User: Which surface of the tail assembly protein does this antibody Fv cover?

Target: MTDNNQLIVIQQDMRALHYCSRGVREWFRLHELDYGKFLQEGIPAETLLATGDAMAQAVVEVARGRIK

Starting design: VH: QVQLLESGGKLVKPGGSLRLSCAASGFTSSDDDMIWIRQAPGKGLEWISYIDPIGSLKIYADSLMGRFTISRDNAKNSLYLQMNSLRTEDTAVYYCARVNPTVEKEGRVIDYLDHWGQGTLVTVSS VL: DIVMTQSPLSLPVTPGEPASISCRSSQSVPELFGFTFLEWYLQKPGQSPQLLIYLVSNRASGVPDRFSGSGSGTDFTLKISRVEAEDAGVYYCMQIRQDKYTFGGGTKVEIK

Modelled complex:
């Protein structure tokens, strides 16, 4: 079932790309994103995409595949 | 002000089990990645395990072959290592450590110095 | 698996002289989001290890400016411009790869 309201990226999506947690945490800090909230409830894909970062696009694509 | 204090190390026979504790003070540990590292007498440092701030991700050194389990209790600011099927080669000082690139007041990333505990000695011997 | 090889294993140094410690990784140390997680630690006799350098070249708080780190890819170096007696101990490099931590074998610096 596909939820079209909002795609949420979770830690599992980062792990599928082999992103280490220390790197993801620092990246969140640089973009003023809340890492602790991300661990608890994930983060909207639109928020990650708004950074314009290619690595954010990659993880959003993983999340889209997970939901399919 | 940041302190980590390991406890629970003692003499244990091969095949036995032991649970180590790491008490944190001077910071709220629930925001931090935590790790266990050990050092056999006269030897170098060896990483053992990693746990994320909420305990949802746990990673272990392959050499442990599933014998150890990391956990945390954020209400108590504590980190644990459950060690099973102990072997003589597990004899070591065990350290807990905080892994947190903390933003300081000027925006720079600063790790707190001395993010390691003093260590607790586990001796596995007949 | 990743191997971190340090050289030399033992480094006797006259006070006031420079020292250089090499750390080589069997695979390129990962760069993630522009960060290379390569760190240096000092363990003084009878003490727990303490962080000296993070992200290849940044000194941790309280670390004197005589310590500097550099390198990229597989080759990293810690330099001490003028060794002091308090610098004695074992130096370890460490990398983080997919949340796995790998230490080098250590370099023992002795003051002569």
């Amino acid at each position: 079932m596909t939820d079209n309201n909002q795609l949420i990226v979770i830690q599992q999506d980062m792990r599928a790309l082999h992103y280490c947690s220390r790197g993801v945490r620092e990246w969140f800090r640089l973009h003023e994103l809340d890492y602790g909230k991300f661990l608890q409830e994930g983060i909207p894909a639109e928020t990650l995409l708004a950074t314009g970062d290619a690595m954010a696009q990659a993880v959003v694509e993983v999340a889209r595949g997970r939901i399919k | 002000q940041v302190q980590l204090l390991e406890s629970g190390g003692k003499l244990v026979k091969p095949g036995g089990s032991l649970r180590l504790s790491c008490a944190a003070s001077g910071f709220t540990s629930s925001d931090d990645d935590m790790i266990w590292i050990r050092q056999a007498p006269g030897k170098g440092l060896e990483w053992i395990s990693y746990i994320d701030p909420i305990g949802s991700l746990k990673i272990y050194a392959d050499s442990l072959m599933g014998r150890f389990t990391i956990s945390r209790d954020n209400a108590k600011n504590s980190l644990y290592l459950q060690m099973n099927s102990l072997r003589t080669e597990d004899t070591a000082v065990y350290y807990c450590a905080r892994v947190n690139p903390t933003v300081e007041k000027e925006g720079r990333v600063i790790d707190y110095l001395d993010h390691w505990g003093q260590g607790t000695l586990v001796t596995v011997s007949s | 698996d990743i191997v971190m090889t340090q050289s030399p294993l033992s480094l006797p140094v006259t006070p006031g002289e420079p020292a250089s410690i090499s750390c080589r990784s069997s695979q390129s140390v990962p760069e993630l989001f522009g960060f290379t997680f390569l760190e240096w630690y000092l363990q003084k006799p009878g003490q727990s290890p303490q962080l000296l350098i993070y992200l290849v070249s940044n000194r941790a708080s309280g670390v004197p400016d005589r310590f500097s780190g550099s390198g990229s890819g597989t080759d990293f170096t810690l330099k001490i411009s003028r060794v002091e007696a308090e610098d004695a101990g074992v130096y370890y490099c460490m990398q983080i790869r997919q949340d796995k931590y790998t230490f080098g074998g250590g370099t023992k610096v002795e003051i002569k």

Reply: It covers a mostly helical surface centred on the target's His18 to Cys20 loop and the helix that follows. Arg15, Arg22 and Arg25 offer positive charges, while Tyr19, Val24, Trp27 and Met55 form a hydrophobic patch. All structures and binding effects here are predictions, not measurements.

Binder residues carry HC or LC for heavy or light chain, and unprefixed residues are the target's. Numbering is sequential along each chain. Each variant is built on and compared with the parent, the best design so far.

User: Is HC Asp114Glu/LC Leu32Asn/LC Gln98Asp likely to hurt the interaction?

Reply: No, it is predicted to help, and it becomes the parent. LC Leu32 lies against Tyr19, Cys20, Gly23 and Met55, whereas asparagine concentrates on Cys20 and hydrogen bonds to its backbone. LC Asp98 loosens the contact with His18, and HC 114 stays off the target. The new bond may suit the exposed loop, but no swap is isolated.

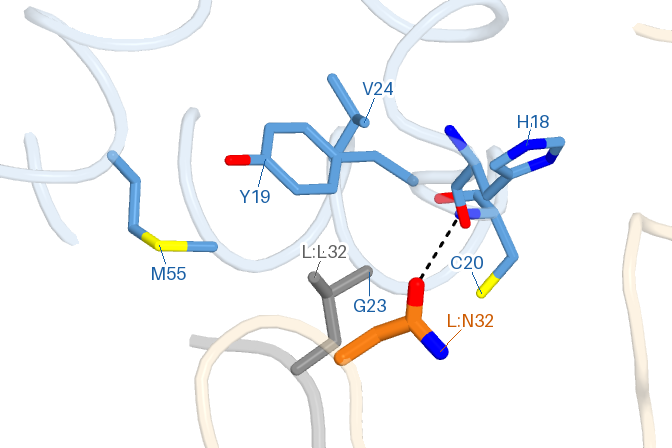
LC Leu32Asn beside Tyr19, Cys20 and Met55, with the old side chain gray, the new one orange and target residues blue. These views use one predicted model apiece and draw its polar contacts as dashes; the discussion ignores those that don't recur across predictions.

User: If HC Tyr50Arg/HC Ser56Arg/HC Glu104Asp were made, would binding suffer?

Reply: Yes, predicted binding would suffer badly. In the parent, HC Tyr50 grazes Ser21, HC Ser56 hydrogen bonds to Gln11, and HC Glu104 has no lasting contact. The variant cannot be placed reliably, so its contacts are unknown. The arginine-rich surface plausibly repels added arginines.

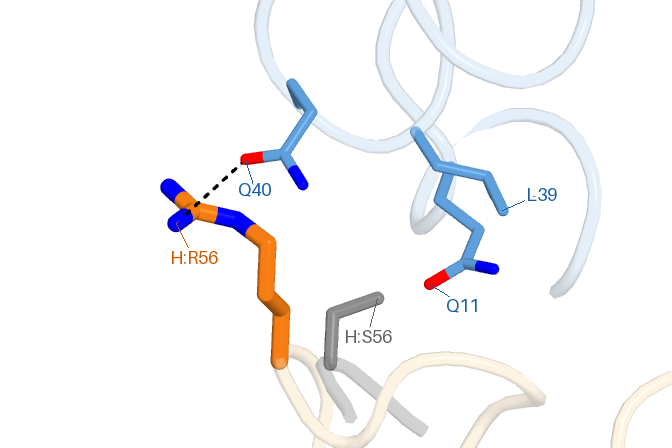
HC Ser56Arg with Gln11, Leu39 and Gln40.

User: Before I order HC Asn100Phe/HC Pro101Ser/LC Asp99Met, does it hurt binding?

Reply: No, it is predicted to be essentially neutral, so the parent stays. LC Asp99 gives up its Arg15 salt bridge and Ser21 hydrogen bonds, and methionine rests against Gln12, Arg15 and Ala16. HC 100 loses a faint Arg25 contact, while HC 101 moves to Cys20. The binder sits differently, which may offset the lost bonds.

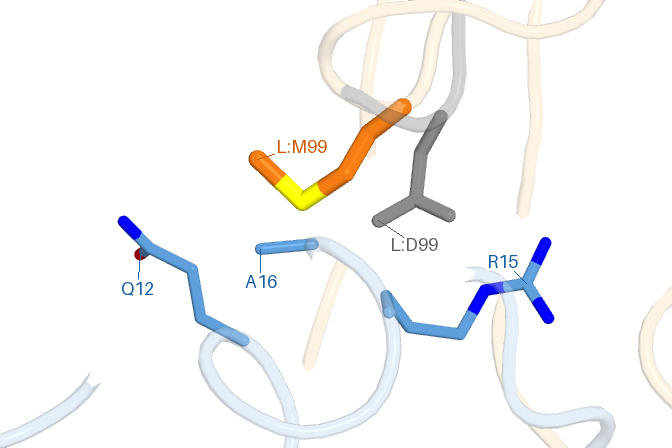
LC Asp99Met near Gln12, Arg15 and Ala16, with the old binder overlaid on the new pose.

User: Could you tell me whether HC Ser56Thr/HC Leu57Ile/LC Glu39Gln is likely to hurt?

Reply: Yes, it is expected to weaken binding. LC Glu39 forms a salt bridge with Arg22, which neutral glutamine only brushes. HC Thr56 loses serine's bond to Gln11, while HC Ile57 keeps leucine's contacts with Gln11 and Arg15. The lost charge pair is the likeliest cause.

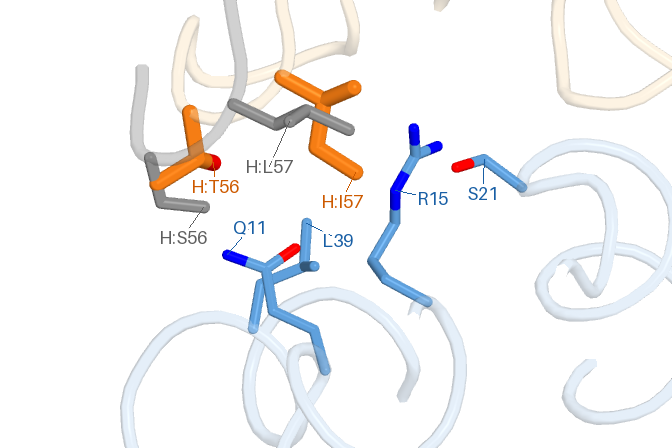
HC Leu57Ile and HC Ser56Thr near Gln11, Arg15 and Leu39.

User: Would binding suffer with HC Asp32Gln/HC Glu104Tyr?

Reply: No, predicted binding would hold steady, and the parent is kept. HC 32 skims Arg25 either way. HC Tyr104 reaches Arg29 and Leu30, where glutamate has no stable contact, but the added contact brings no evident gain.

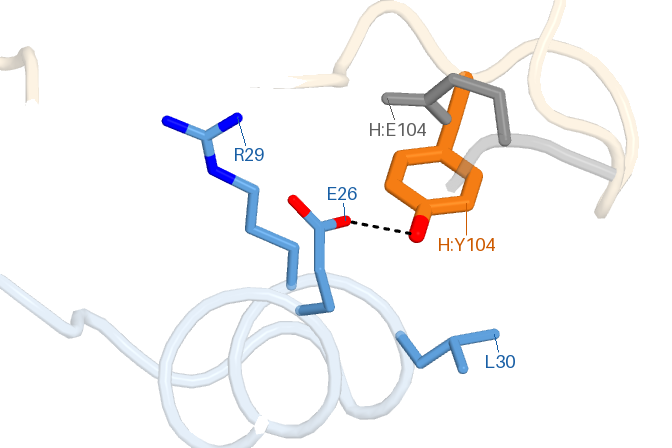
HC Glu104Tyr near Arg29 and Leu30, with the old binder overlaid on the new pose.

User: Before HC Pro53Lys/LC Phe37Gln goes on the order sheet, does it hurt binding?

Reply: Yes, predicted binding suffers. HC Pro53 rests on Tyr35 and Leu39, and LC Phe37 covers Cys20, Arg22 and Gly23. No dependable arrangement emerges for the variant, but flexible polar side chains probably replace these nonpolar rings poorly.

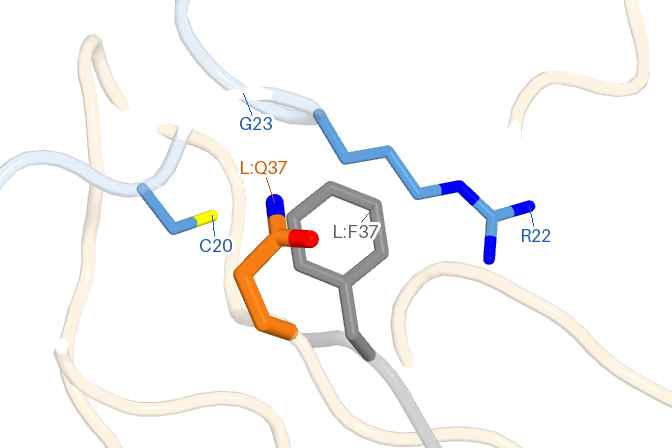
LC Phe37Gln with Cys20, Arg22 and Gly23.

User: Is HC Ser56Asp/LC Ile96Leu likely to hurt the interaction?

Reply: No, the modelled interaction stays about the same, and so the parent remains. HC Asp56 drops the hydrogen bond to Gln11, while LC Leu96 keeps isoleucine's Arg22 contact and adds Cys20. Either that bond matters little or the changes cancel.

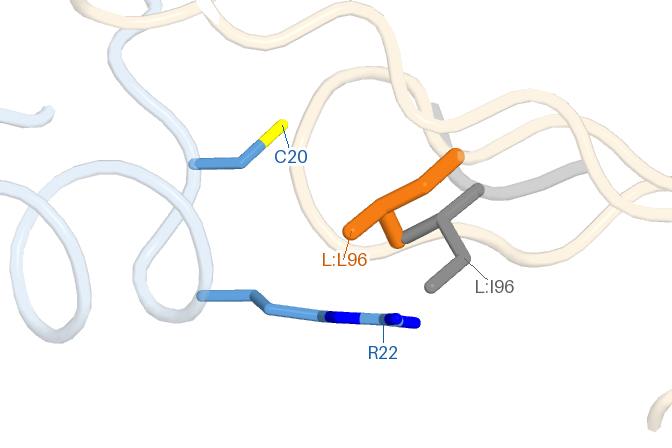
LC Ile96Leu beside Cys20 and Arg22.

User: If HC Tyr50Phe/HC Ile54Ser were made, would binding suffer?

Reply: Yes, binding is predicted to suffer. HC 50 loses its hydroxyl near Ser21, and HC 54 loses the branched side chain that leans on Leu39 and Gln40. Serine may be too small and polar to cover Leu39, though the variant's placement is too uncertain to confirm this.

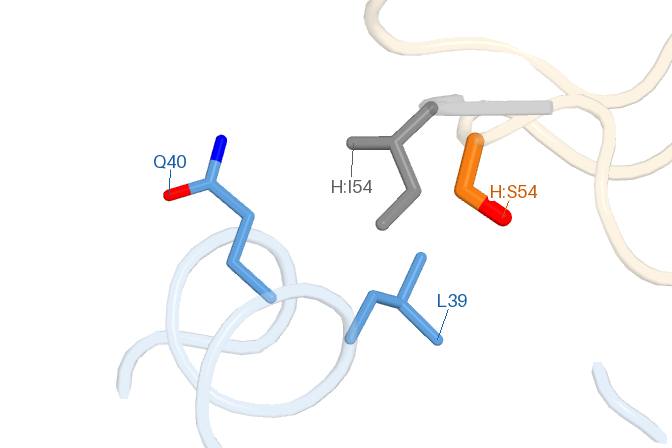
HC Ile54Ser with Leu39 and Gln40.

User: Before I order HC Asp52Asn/HC Ile110Val, tell me: does it hurt binding?

Reply: No, it helps in the prediction, and both swaps enter the parent. HC Asn52 hydrogen bonds to Gln11 just as aspartate does, HC 110 stays clear of the target, and HC Ser56 loses its own Gln11 bond. These contacts do not explain the gain.

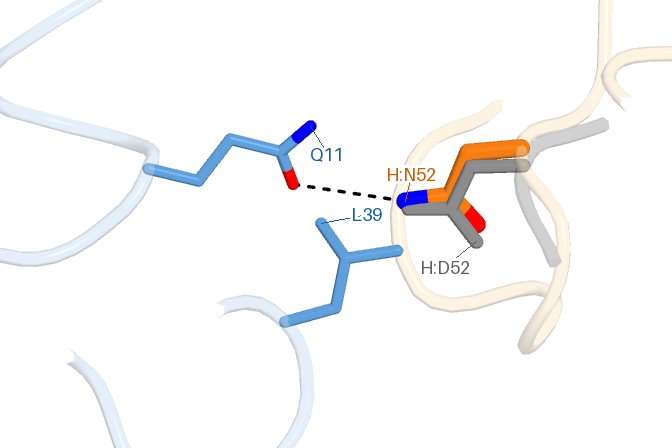
HC Asp52Asn near Gln11 and Leu39.

User: Could you tell me whether HC Asp33Val/LC Asn32Leu is likely to hurt?

Reply: Yes, it is predicted to hurt greatly. Valine cannot reproduce HC Asp33's salt bridge with Arg25, and leucine's side chain cannot make LC Asn32's bond to the Cys20 backbone. Either loss could matter, and there is no trustworthy structure of the variant to inspect.

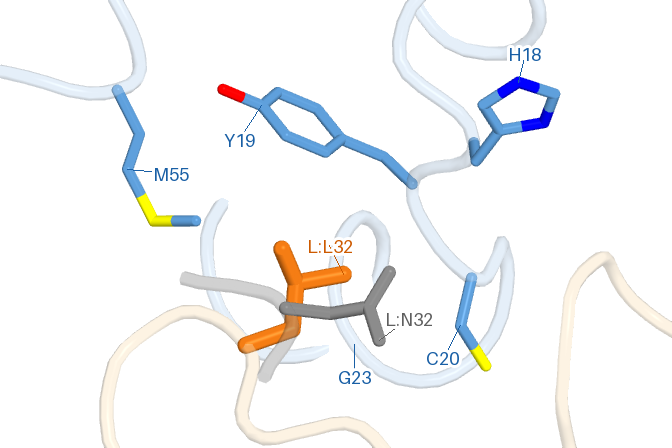
LC Asn32Leu with Tyr19, Cys20 and Met55.

User: Would binding suffer with HC Lys105Tyr/LC Phe33Ser/LC Asp99Trp?

Reply: Yes, computed binding would fall sharply. LC Phe33 nestles among Tyr19, Val24, Trp27 and Met55, a patch that serine leaves. LC Trp99 trades aspartate's bonds to Arg15 and Ser21 for simple contact with Arg15 and Ala16, and the binder sits differently. HC 105 remains off the target. Losing hydrophobic and polar anchors together is probably too much to offset.

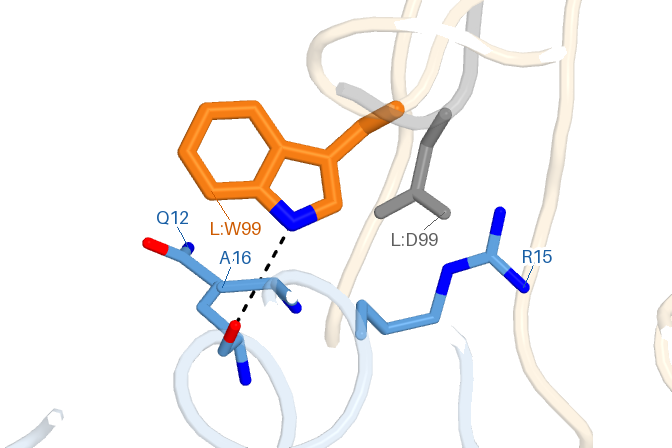
LC Asp99Trp near Arg15 and Ala16, with the old binder overlaid on the new pose.

User: Before I put HC Asp33Val/LC Phe37Tyr on the order sheet, does it hurt binding?

Reply: Yes, modelled binding suffers. HC Val33 hardly reaches Arg25, so the salt bridge from that position disappears. LC Tyr37 keeps the ring's contacts and adds hydrogen bonds to Glu26 and the Gly23 backbone. HC Asp111 picks up Arg25, but these gains apparently cannot make up for losing HC Asp33.

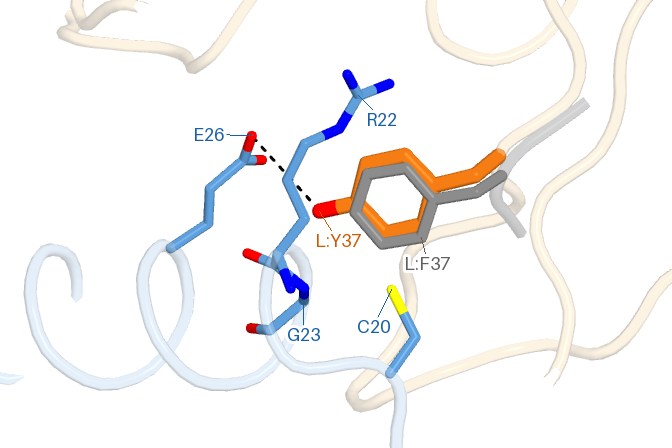
LC Phe37Tyr beside Cys20, Arg22, Gly23 and Glu26.

User: Is HC Tyr112Val/LC Phe37Tyr likely to hurt the interaction?

Reply: No, it is expected to help, and this variant becomes the parent. LC Tyr37 still covers Cys20, Arg22 and Gly23 and adds a bond to the Gly23 backbone. HC 112 only grazes Arg22 with either side chain. The binder shifts, shedding some contacts, including LC Asn32's with Tyr19.

Tyrosine plausibly suits this spot by supplying a hydroxyl while preserving the ring, though the smaller HC Val112 may contribute. Since the previous variant shares the tyrosine, the comparison also points to HC Asp33Val as its liability.

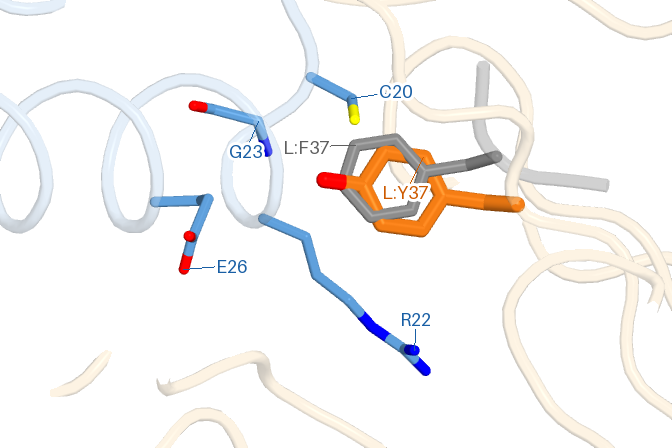
LC Phe37Tyr with Cys20, Arg22, Gly23 and Glu26.

User: If HC Leu113Asp/LC Asn32Leu were made, would binding suffer?

Reply: Yes, predicted binding would suffer severely. LC Leu32 regains Tyr19, Gly23 and Met55 but forfeits the Cys20 backbone bond. HC Asp113 loses leucine's marginal Arg22 contact. The missing bond may matter, or a charge at the base of the heavy chain's third binding loop may unsettle it.

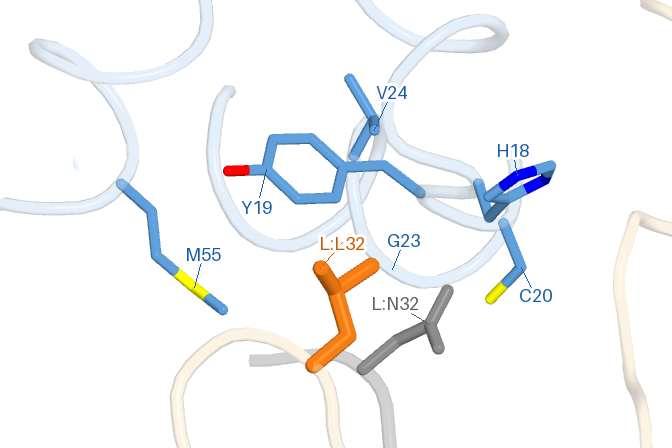
LC Asn32Leu near Tyr19, Cys20, Gly23 and Met55.

User: Before I order HC Asp33Ser/LC Asp99Leu, does it hurt binding?

Reply: Yes, the predicted loss is large. The aspartates' salt bridges to Arg25 and Arg15 vanish, along with LC Asp99's bonds to Ser21. HC Ser33 merely brushes Gln11 and Ser21, while LC Leu99 lies against Gln12, Arg15 and Ala16. Removing both acids probably spoils the charge match with this basic surface.

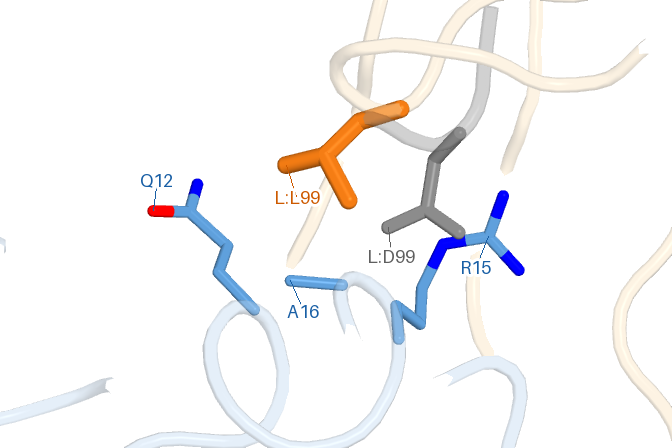
LC Asp99Leu near Gln12, Arg15 and Ala16, with the old binder overlaid on the new pose.

User: Could you tell me whether HC Val99Trp/LC Arg97Leu is likely to hurt?

Reply: No, the predicted interaction is about the same, and neither swap is kept. HC Trp99 presses against Arg22, which valine scarcely reaches, and HC Asp32 gains a salt bridge to Arg25. LC 97 has no lasting contact either way. These arginines may already be well enough engaged.

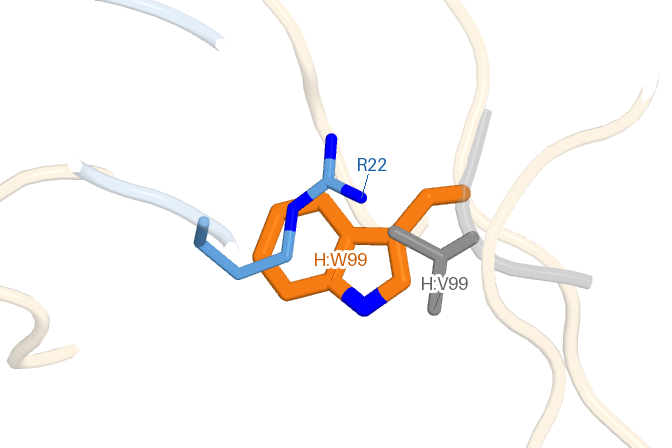
HC Val99Trp beside Arg22.

User: Would binding suffer with HC Asp111Val/LC Asn32Phe?

Reply: No, it is predicted to hold steady, leaving the parent in place. HC Val111 loses aspartate's salt bridges to Arg25 and Arg29, but keeps a backbone bond to Arg22, adds one to Glu26 and rests along the helix. HC Asp32 also pairs with Arg25. LC Phe32 exchanges the Cys20 bond for contact with Tyr19, Gly23, Val24 and Met55. Gains and losses seem to balance, so the Cys20 bond is not indispensable.

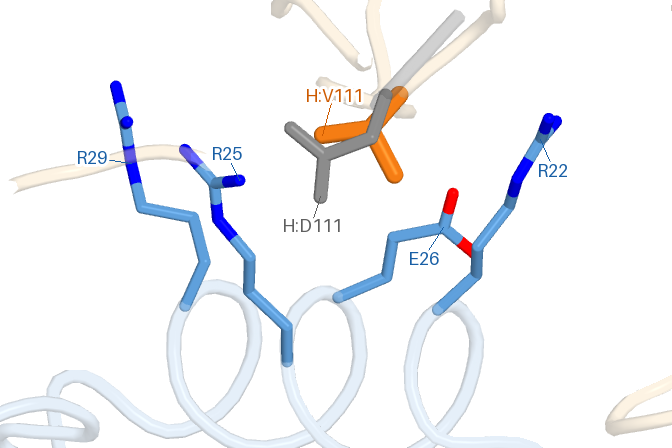
HC Asp111Val with Arg22, Arg25, Glu26 and Arg29.

User: Which design comes out best overall?

Reply: The best is the current parent: VH: QVQLLESGGKLVKPGGSLRLSCAASGFTSSDDDMIWIRQAPGKGLEWISYINPIGSLKIYADSLMGRFTISRDNAKNSLYLQMNSLRTEDTAVYYCARVNPTVEKEGRVVDVLEHWGQGTLVTVSS VL: DIVMTQSPLSLPVTPGEPASISCRSSQSVPENFGFTYLEWYLQKPGQSPQLLIYLVSNRASGVPDRFSGSGSGTDFTLKISRVEAEDAGVYYCMQIRDDKYTFGGGTKVEIK

It carries HC Asp52Asn/HC Ile110Val/HC Tyr112Val/HC Asp114Glu and LC Leu32Asn/LC Phe37Tyr/LC Gln98Asp. Its predicted binding is far better than the starting design's, with moderate confidence in the modelled interface.

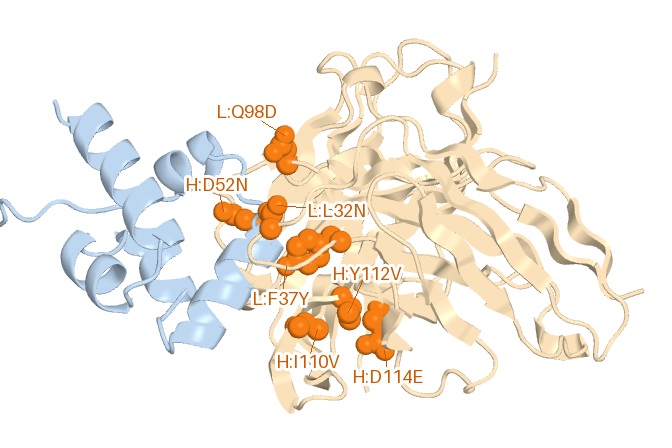
The final complex, with the target pale blue, the binder pale orange and side chains that differ from the start as orange spheres.

User: What does this target want from a binder?

Reply: The predictions favor acids facing its arginines: HC Asp33 at Arg25, LC Glu39 at Arg22, and LC Asp99 at Arg15, where it also bonds to Ser21. They favor an aromatic LC Phe33 on the hydrophobic patch and nonpolar HC Pro53 and HC Ile54 over Leu39. The best design also offers neutral hydrogen bonding groups, with LC Asn32 and LC Tyr37 reaching the backbone at Cys20 and Gly23, and HC Asn52 meeting Gln11.

They argue against stripping those acids, adding arginines near Gln11 and Ser21, making the hydrophobic contacts polar, or returning LC 32 to leucine. Extra bulk at HC 99 or HC 104 shows no clear benefit. Because the swaps come in groups, each preference remains an inference.